The target was a PadR family transcriptional regulator, with this sequence: MSTKDDSPDKSTGTNRSTARRNATAAADLTAFQNNILVILAEEPMYGLAIKRELETYYGEDVNHGRLYPNLDDLVERGFVKKSELDKRTNQYELTDDGLQVVFGHLDWAFSKLVTDDERAETVTDLIDSNTGRALATDGGEC

The starting binder was an antibody Fv, with these variable domains: VH: QITLKESGPTLVKPTQTLTLTCTFSGFSMDIDSAAISWIRQPPGKALEWLALITDDGDTDNNPSLKSRLTVTKDTSKNQVVLTMTNMDPVDTATYYCARLSSSLALDYWGQGTLVTVSS VL: DIQMTQSPSSLSTSVGDRVTITCRASQGVKKYVAWYQQKPGKAPKLLIYEASNLQSGVASRFSGSGSGTDFTFTISSLQPEDVATYFCQQNKRLPQTFGQGTKLEIK

The two are predicted to dock like this:
Amino acid sequence: MSTKDDSPDKSTGTNRSTARRNATAAADLTAFQNNILVILAEEPMYGLAIKRELETYYGEDVNHGRLYPNLDDLVERGFVKKSELDKRTNQYELTDDGLQVVFGHLDWAFSKLVTDDERAETVTDLIDSNTGRALATDGGEC
Amino acid sequence: QITLKESGPTLVKPTQTLTLTCTFSGFSMDIDSAAISWIRQPPGKALEWLALITDDGDTDNNPSLKSRLTVTKDTSKNQVVLTMTNMDPVDTATYYCARLSSSLALDYWGQGTLVTVSS
Amino acid sequence: DIQMTQSPSSLSTSVGDRVTITCRASQGVKKYVAWYQQKPGKAPKLLIYEASNLQSGVASRFSGSGSGTDFTFTISSLQPEDVATYFCQQNKRLPQTFGQGTKLEIK
Repeated sequence: MSTKDDSPDKSTGTNRSTARRNATAAADLTAFQNNILVILAEEPMYGLAIKRELETYYGEDVNHGRLYPNLDDLVERGFVKKSELDKRTNQYELTDDGLQVVFGHLDWAFSKLVTDDERAETVTDLIDSNTGRALATDGGEC
Repeated sequence: QITLKESGPTLVKPTQTLTLTCTFSGFSMDIDSAAISWIRQPPGKALEWLALITDDGDTDNNPSLKSRLTVTKDTSKNQVVLTMTNMDPVDTATYYCARLSSSLALDYWGQGTLVTVSS
Repeated sequence: DIQMTQSPSSLSTSVGDRVTITCRASQGVKKYVAWYQQKPGKAPKLLIYEASNLQSGVASRFSGSGSGTDFTFTISSLQPEDVATYFCQQNKRLPQTFGQGTKLEIK
């Protein structure tokens, strides 16, 4: 479908290609919002910790006035949920839908990036490198 | 040159409201994107985080203390104020204000003020 | 709440000895651990931030390492002025939480 107009049958299928819908939802988000989702995909954290993760990634300060409206928007969209620990607590967690948005964007990016066997090997090496670190850190199933 | 100092009553009766002021100098919350945290330490016990307030006025409170805590700031005076309601003898502690750095560490602390809650 | 468990609770050793204190978080806290020194009657002093970074003005004999759940604080050669209580703190999740402390003495 080269145009934005929906065909009726795409709206009635089983799950309607969850990966494609999630890639479309990721495209509606800013890069800043997508980076917040990626940060939260690892573990829940509070707003100042998310801010620090973003600052480390960008190499520059992140304004509170930019951060919190974007977190609120992600909560409104259903991709992030705010902790129920206290009404005055700014602690955040990725939802299942939010995780699927991250995977949808990765799937789309790989569909463009992996053009030959050499690039496929590069992606595989990146995955292996991160899998080793994740297993060593979290003590996952042996 | 960065300093913080807690001020307020040192003796409070049960059920009263405690108001502590943190006056700081040598940095600006706005310019340095700093937050101010309140921490307490009962005599001989571990430190307990109470609350924080950011440069834009957002607050986070320890849920174990629920609605007892209110933190406000007056940036023009370089002050942060902690209000804690319904004080009880178990709240007897040294109260600290400290700066929370962008690296999420408490890099400068006030000297602390001992607040005794007693009839 | 993320519980921070320090080991040992107290330690007595000699000047010049290597001191190692560990801190285990009940859940992953990434690199968001700080280490503090507190002398009797004084406010805590930050030594290490983000698990391994030495705070400005802190002696180089102090160091830290770790990520995730297991963290280590080291004094490479104990000095008389290092007699204090040391504690870790996580600040990845609220409430911020502190270890119970390790009292360090010189025998």

Let's begin with the site, numbering residues sequentially along each chain rather than by an antibody scheme. The target presented Leu48, Arg52, Glu53 and His64 on helices, and Glu43, Pro44, Tyr46 and the stretch from Arg88 to Gln91 on loops. At the start, CDR-H2 met Leu48, His64 and Asn90, CDR-H3 lay against Leu48 and Arg52, and the light-chain loops covered Tyr46 and the charged residues nearby.

Each candidate was compared with its parent, the best design up to that point. All structures and changes in binding came from computation, and none was checked by experiment.

## Candidate 1: light-chain Asn91

Mutating light-chain Asn91 to Tyr was predicted to impair binding severely. In the parent, this CDR-L3 asparagine rested against the target's Tyr46 and formed a hydrogen bond with it. The tyrosine variant could not be placed reliably, so we can only infer that a bulky ring was too much for the space.

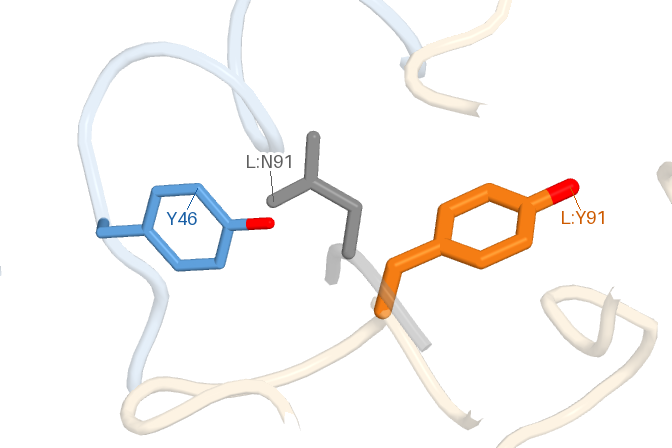
Light-chain Asn91 to Tyr beside target Tyr46, with the old side chain in gray, the new one in orange and the target in blue. These views use one predicted model apiece and draw its polar contacts as dashes; the description keeps to bonds found in a majority of the models.

## Candidate 2: light-chain Arg93

For light-chain Arg93 to Gly, also in CDR-L3, the predicted effect was negative. Arginine had leaned on the target's Pro44, and the glycine model was too uncertain to give contacts. Removing the side chain may have cost that packing or made the loop too flexible.

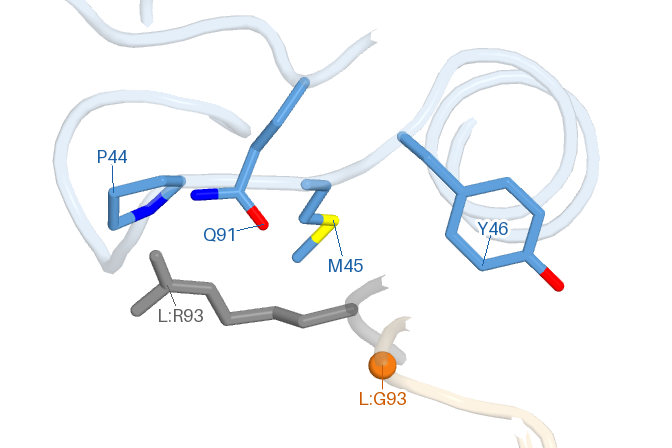
Light-chain Arg93 to Gly, with target Pro44, Met45, Tyr46 and Gln91.

## Candidate 3: heavy-chain Thr59

Over in CDR-H2, heavy-chain Thr59 to Lys was predicted to be damaging. Threonine had only grazed the target's Arg88 and Asn90. A long, positive side chain might have been repelled by that arginine, but with no dependable structure for the variant, this remained a guess.

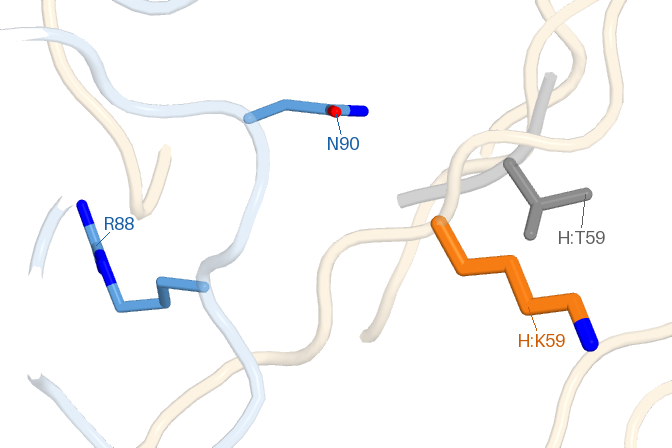
Heavy-chain Thr59 to Lys, with target Arg88 and Asn90.

## Candidate 4: heavy-chain Ser102

Heavy-chain Ser102 to Lys, in CDR-H3, was predicted to be tolerated. Serine had made glancing contact with the target's Arg52 and Glu55, whereas lysine reached its Asp61 and formed a salt bridge. Why no gain? Pairing charges means giving up some of their interactions with water, and the two effects may have cancelled. The parent stayed.

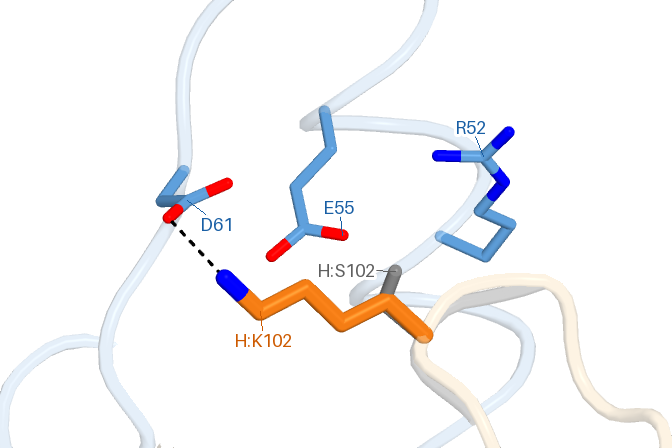
Heavy-chain Ser102 to Lys, with target Arg52, Glu55 and Asp61.

## Candidate 5: heavy-chain Asn61

The predicted effect of heavy-chain Asn61 to Met was neutral. This CDR-H2 asparagine had skimmed the target's Asp86, Arg88 and Thr89, and methionine settled against Arg88. A flexible, nonpolar side chain can lie along an arginine, but here the contact apparently added little, and the mutation was not kept.

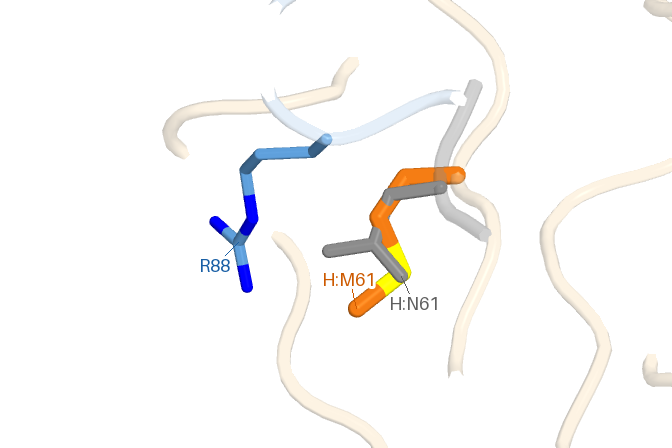
Heavy-chain Asn61 to Met, beside target Arg88.

## Candidate 6: light-chain Val29

Changing light-chain Val29 to Thr left predicted binding about the same. Neither residue held a lasting contact with the target from this CDR-L1 position, and their similar branched shapes probably made them interchangeable. The starting design remained the parent.

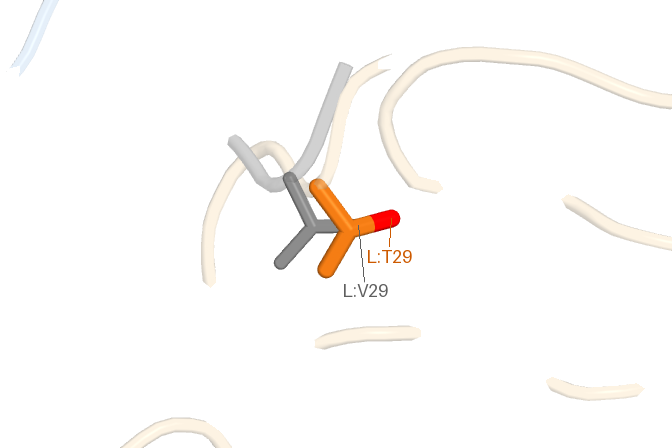
Light-chain Val29 to Thr, with no target residue near enough to be drawn.

## Candidate 7: light-chain Asn91

Light-chain Asn91 to Asp was predicted to improve binding, and it was carried forward. Where asparagine had engaged only the target's Tyr46, aspartate made backbone hydrogen bonds to Tyr46 and Arg52, plus a salt bridge with Arg52. Recall the tyrosine tried here: aspartate, by contrast, preserved the original size while adding a complementary charge, which plausibly explained the difference.

The interface also shifted elsewhere. Heavy-chain Ser33 picked up the target's Asn63 and His64, and heavy-chain Asp55 gained packing against His64. Meanwhile, heavy-chain Ser103 lost a hydrogen bond to target Arg52, heavy-chain Leu104 left target Ala49, and light-chain Tyr32 stopped packing against target Glu53. So the salt bridge may not have been the whole story.

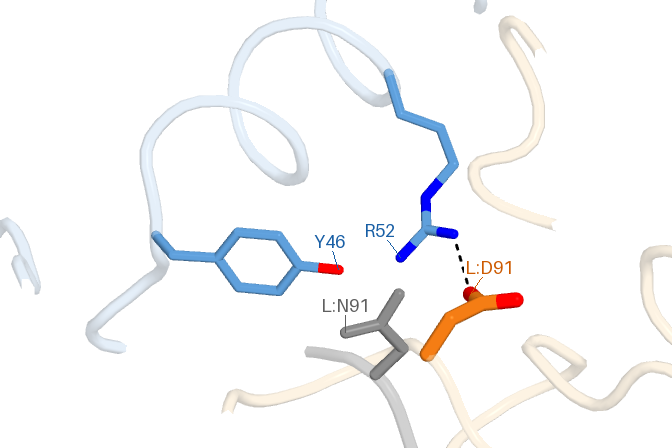
Light-chain Asn91 to Asp, with target Tyr46 and Arg52.

## Candidate 8: light-chain Gln96

With light-chain Gln96 to Trp, the predicted effect was positive. Glutamine had scarcely reached the target's Tyr46 from CDR-L3, but tryptophan both lay against it and formed a hydrogen bond with it. An indole offers a broad aromatic face and a hydrogen-bond donor, a combination that likely suited the tyrosine. This candidate became the parent.

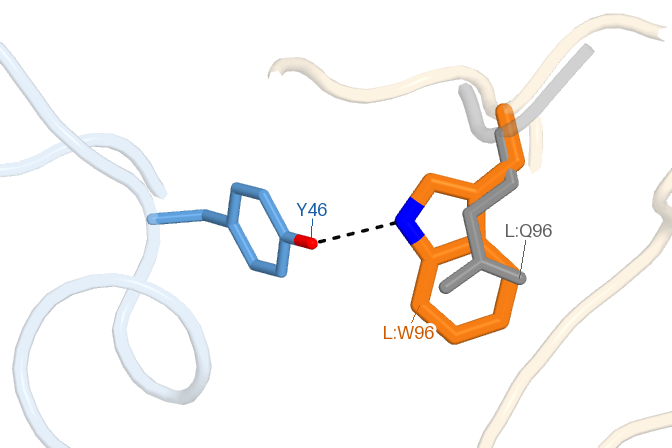
Light-chain Gln96 to Trp, beside target Tyr46.

## Candidate 9: heavy-chain Thr54

Back in CDR-H2, heavy-chain Thr54 to Val was predicted to impair binding. Threonine had rested on the target's His64. Valine kept that contact and added target Leu48, but nearby heavy-chain Asp56 lost its own contact with His64. Swapping a hydroxyl for a methyl may have altered how the loop sat around the polar histidine. Threonine was retained.

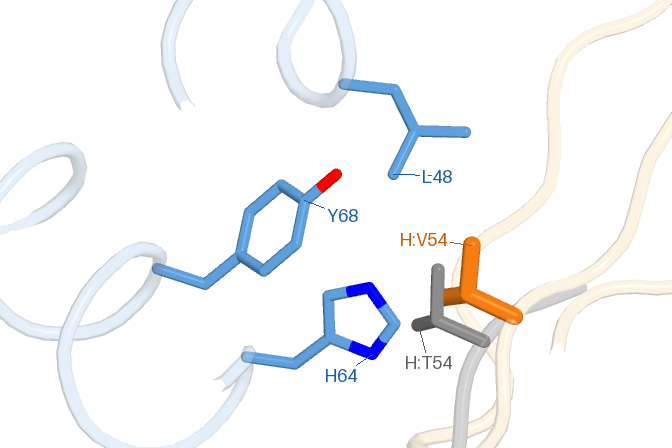
Heavy-chain Thr54 to Val, with target Leu48, His64 and Tyr68.

## Candidate 10: heavy-chain Leu100

Shortening heavy-chain Leu100 to Val was predicted to be tolerated, without benefit. Both side chains merely brushed the target's Leu48, suggesting that this CDR-H3 position contributed little directly. The parent was unchanged.

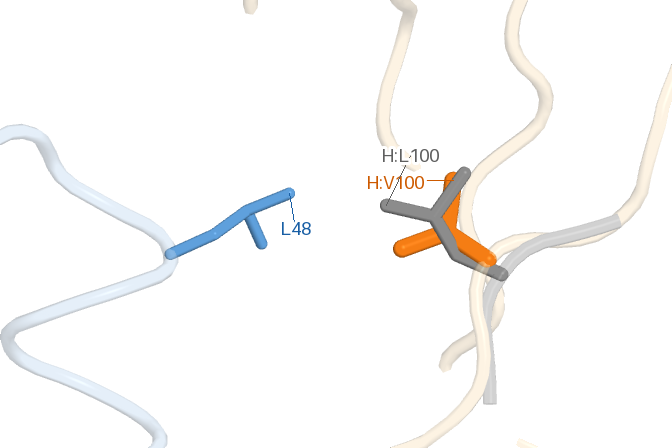
Heavy-chain Leu100 to Val, beside target Leu48.

## Candidate 11: heavy-chain Asp56

Heavy-chain Asp56 to Ser was predicted to be advantageous, and it joined the two light-chain mutations in the parent. This CDR-H2 residue sat against the target's His64 both before and after, so the contacts did not explain the gain. Perhaps a small, neutral side chain was easier to shield from water than a carboxylate.

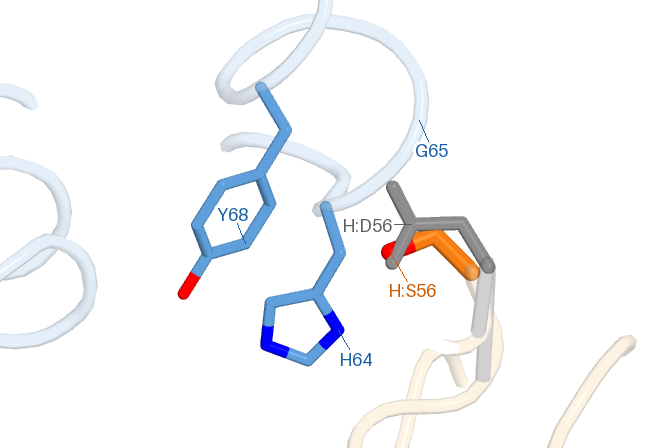
Heavy-chain Asp56 to Ser, with target His64, Gly65 and Tyr68.

## Candidate 12: heavy-chain Ser33

In CDR-H1, heavy-chain Ser33 to Asp had essentially no predicted effect. Serine already touched the target's Asn63 and made several hydrogen bonds with His64. Aspartate preserved most of this, trading one hydrogen bond for packing against the histidine. It seemed an even exchange, and serine stayed.

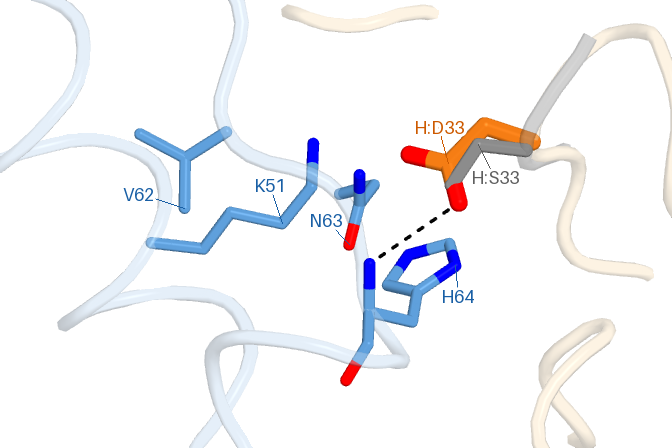
Heavy-chain Ser33 to Asp, with target Lys51, Val62, Asn63 and His64.

## Candidate 13: heavy-chain Asp60

For heavy-chain Asp60 to His, the predicted effect was strongly negative. This CDR-H2 aspartate had formed hydrogen bonds with both the backbone and the side chain of the target's Asn90. Histidine lost both, leaving only faint contacts with that loop and with target Tyr46, Gly47 and Tyr68. The compact carboxylate probably supplied an acceptor geometry that the larger ring could not reproduce, and the mutation was dropped.

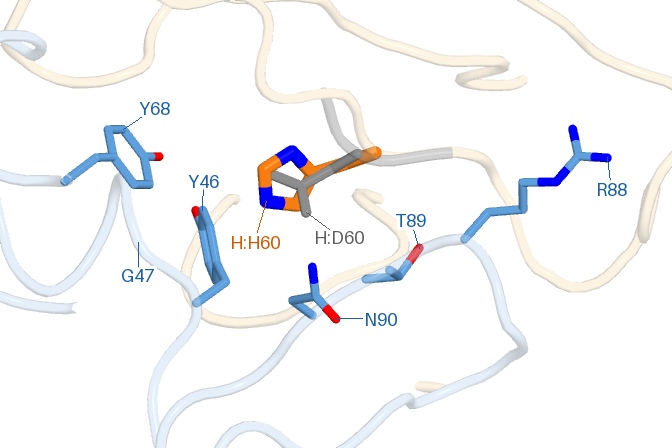
Heavy-chain Asp60 to His, with target Tyr46, Gly47, Tyr68, Arg88, Thr89 and Asn90.

## Candidate 14: light-chain Arg93

Light-chain Arg93 to Met was predicted to be tolerated, though it did not displace the parent. By now, arginine formed a salt bridge with the target's Glu43 and a hydrogen bond with its Gln91. Methionine gave up both and only skirted target Tyr46 and Gln91. Since glycine had fared worse, albeit in an earlier parent, having a side chain here may have mattered more than having a charge.

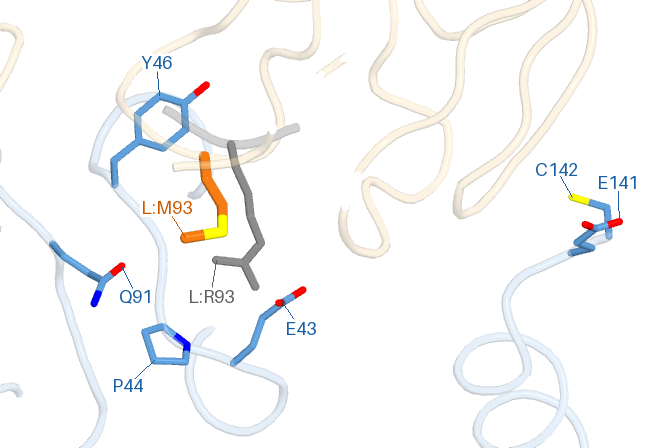
Light-chain Arg93 to Met, with target residues including Glu43, Pro44, Tyr46 and Gln91.

## What the predictions favored

The best design overall was candidate 11: VH: QITLKESGPTLVKPTQTLTLTCTFSGFSMDIDSAAISWIRQPPGKALEWLALITDSGDTDNNPSLKSRLTVTKDTSKNQVVLTMTNMDPVDTATYYCARLSSSLALDYWGQGTLVTVSS VL: DIQMTQSPSSLSTSVGDRVTITCRASQGVKKYVAWYQQKPGKAPKLLIYEASNLQSGVASRFSGSGSGTDFTFTISSLQPEDVATYFCQQDKRLPWTFGQGTKLEIK

It combined light-chain Asn91 to Asp, light-chain Gln96 to Trp and heavy-chain Asp56 to Ser. Its predicted binding was far better than that of the starting design, and its interface was modelled with confidence.

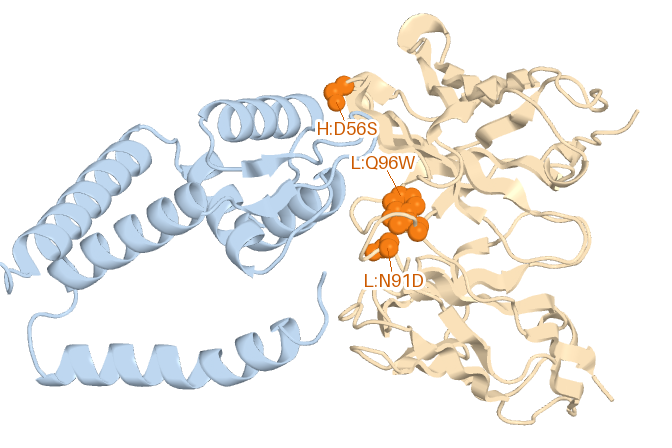
The final complex, with the target in pale blue, the binder in pale orange and the side chains that differ from the start as orange spheres.

So what did this target want? Around its Tyr46 and Arg52, the predictions favored a small acid at light-chain 91 and an aromatic hydrogen-bond donor at light-chain 96. Around its His64, they favored small hydroxyl-bearing residues, threonine at heavy-chain 54 and serine at heavy-chain 56. At its Asn90, they favored keeping heavy-chain Asp60. Heavy-chain Leu52 and Leu104 covered target Leu48, and light-chain Lys30 and Lys92 paired with target glutamates, although none of those four was varied.

The predictions argued against bulky rings at light-chain 91 and heavy-chain 60 above all, and also against glycine at light-chain 93, lysine at heavy-chain 59 and valine at heavy-chain 54. Extra contacts from heavy-chain 61 or 102 brought no clear advantage. What they rewarded was matching size and polarity at the target's Tyr46, Arg52 and His64 while preserving the hydrogen bonds to its Asn90.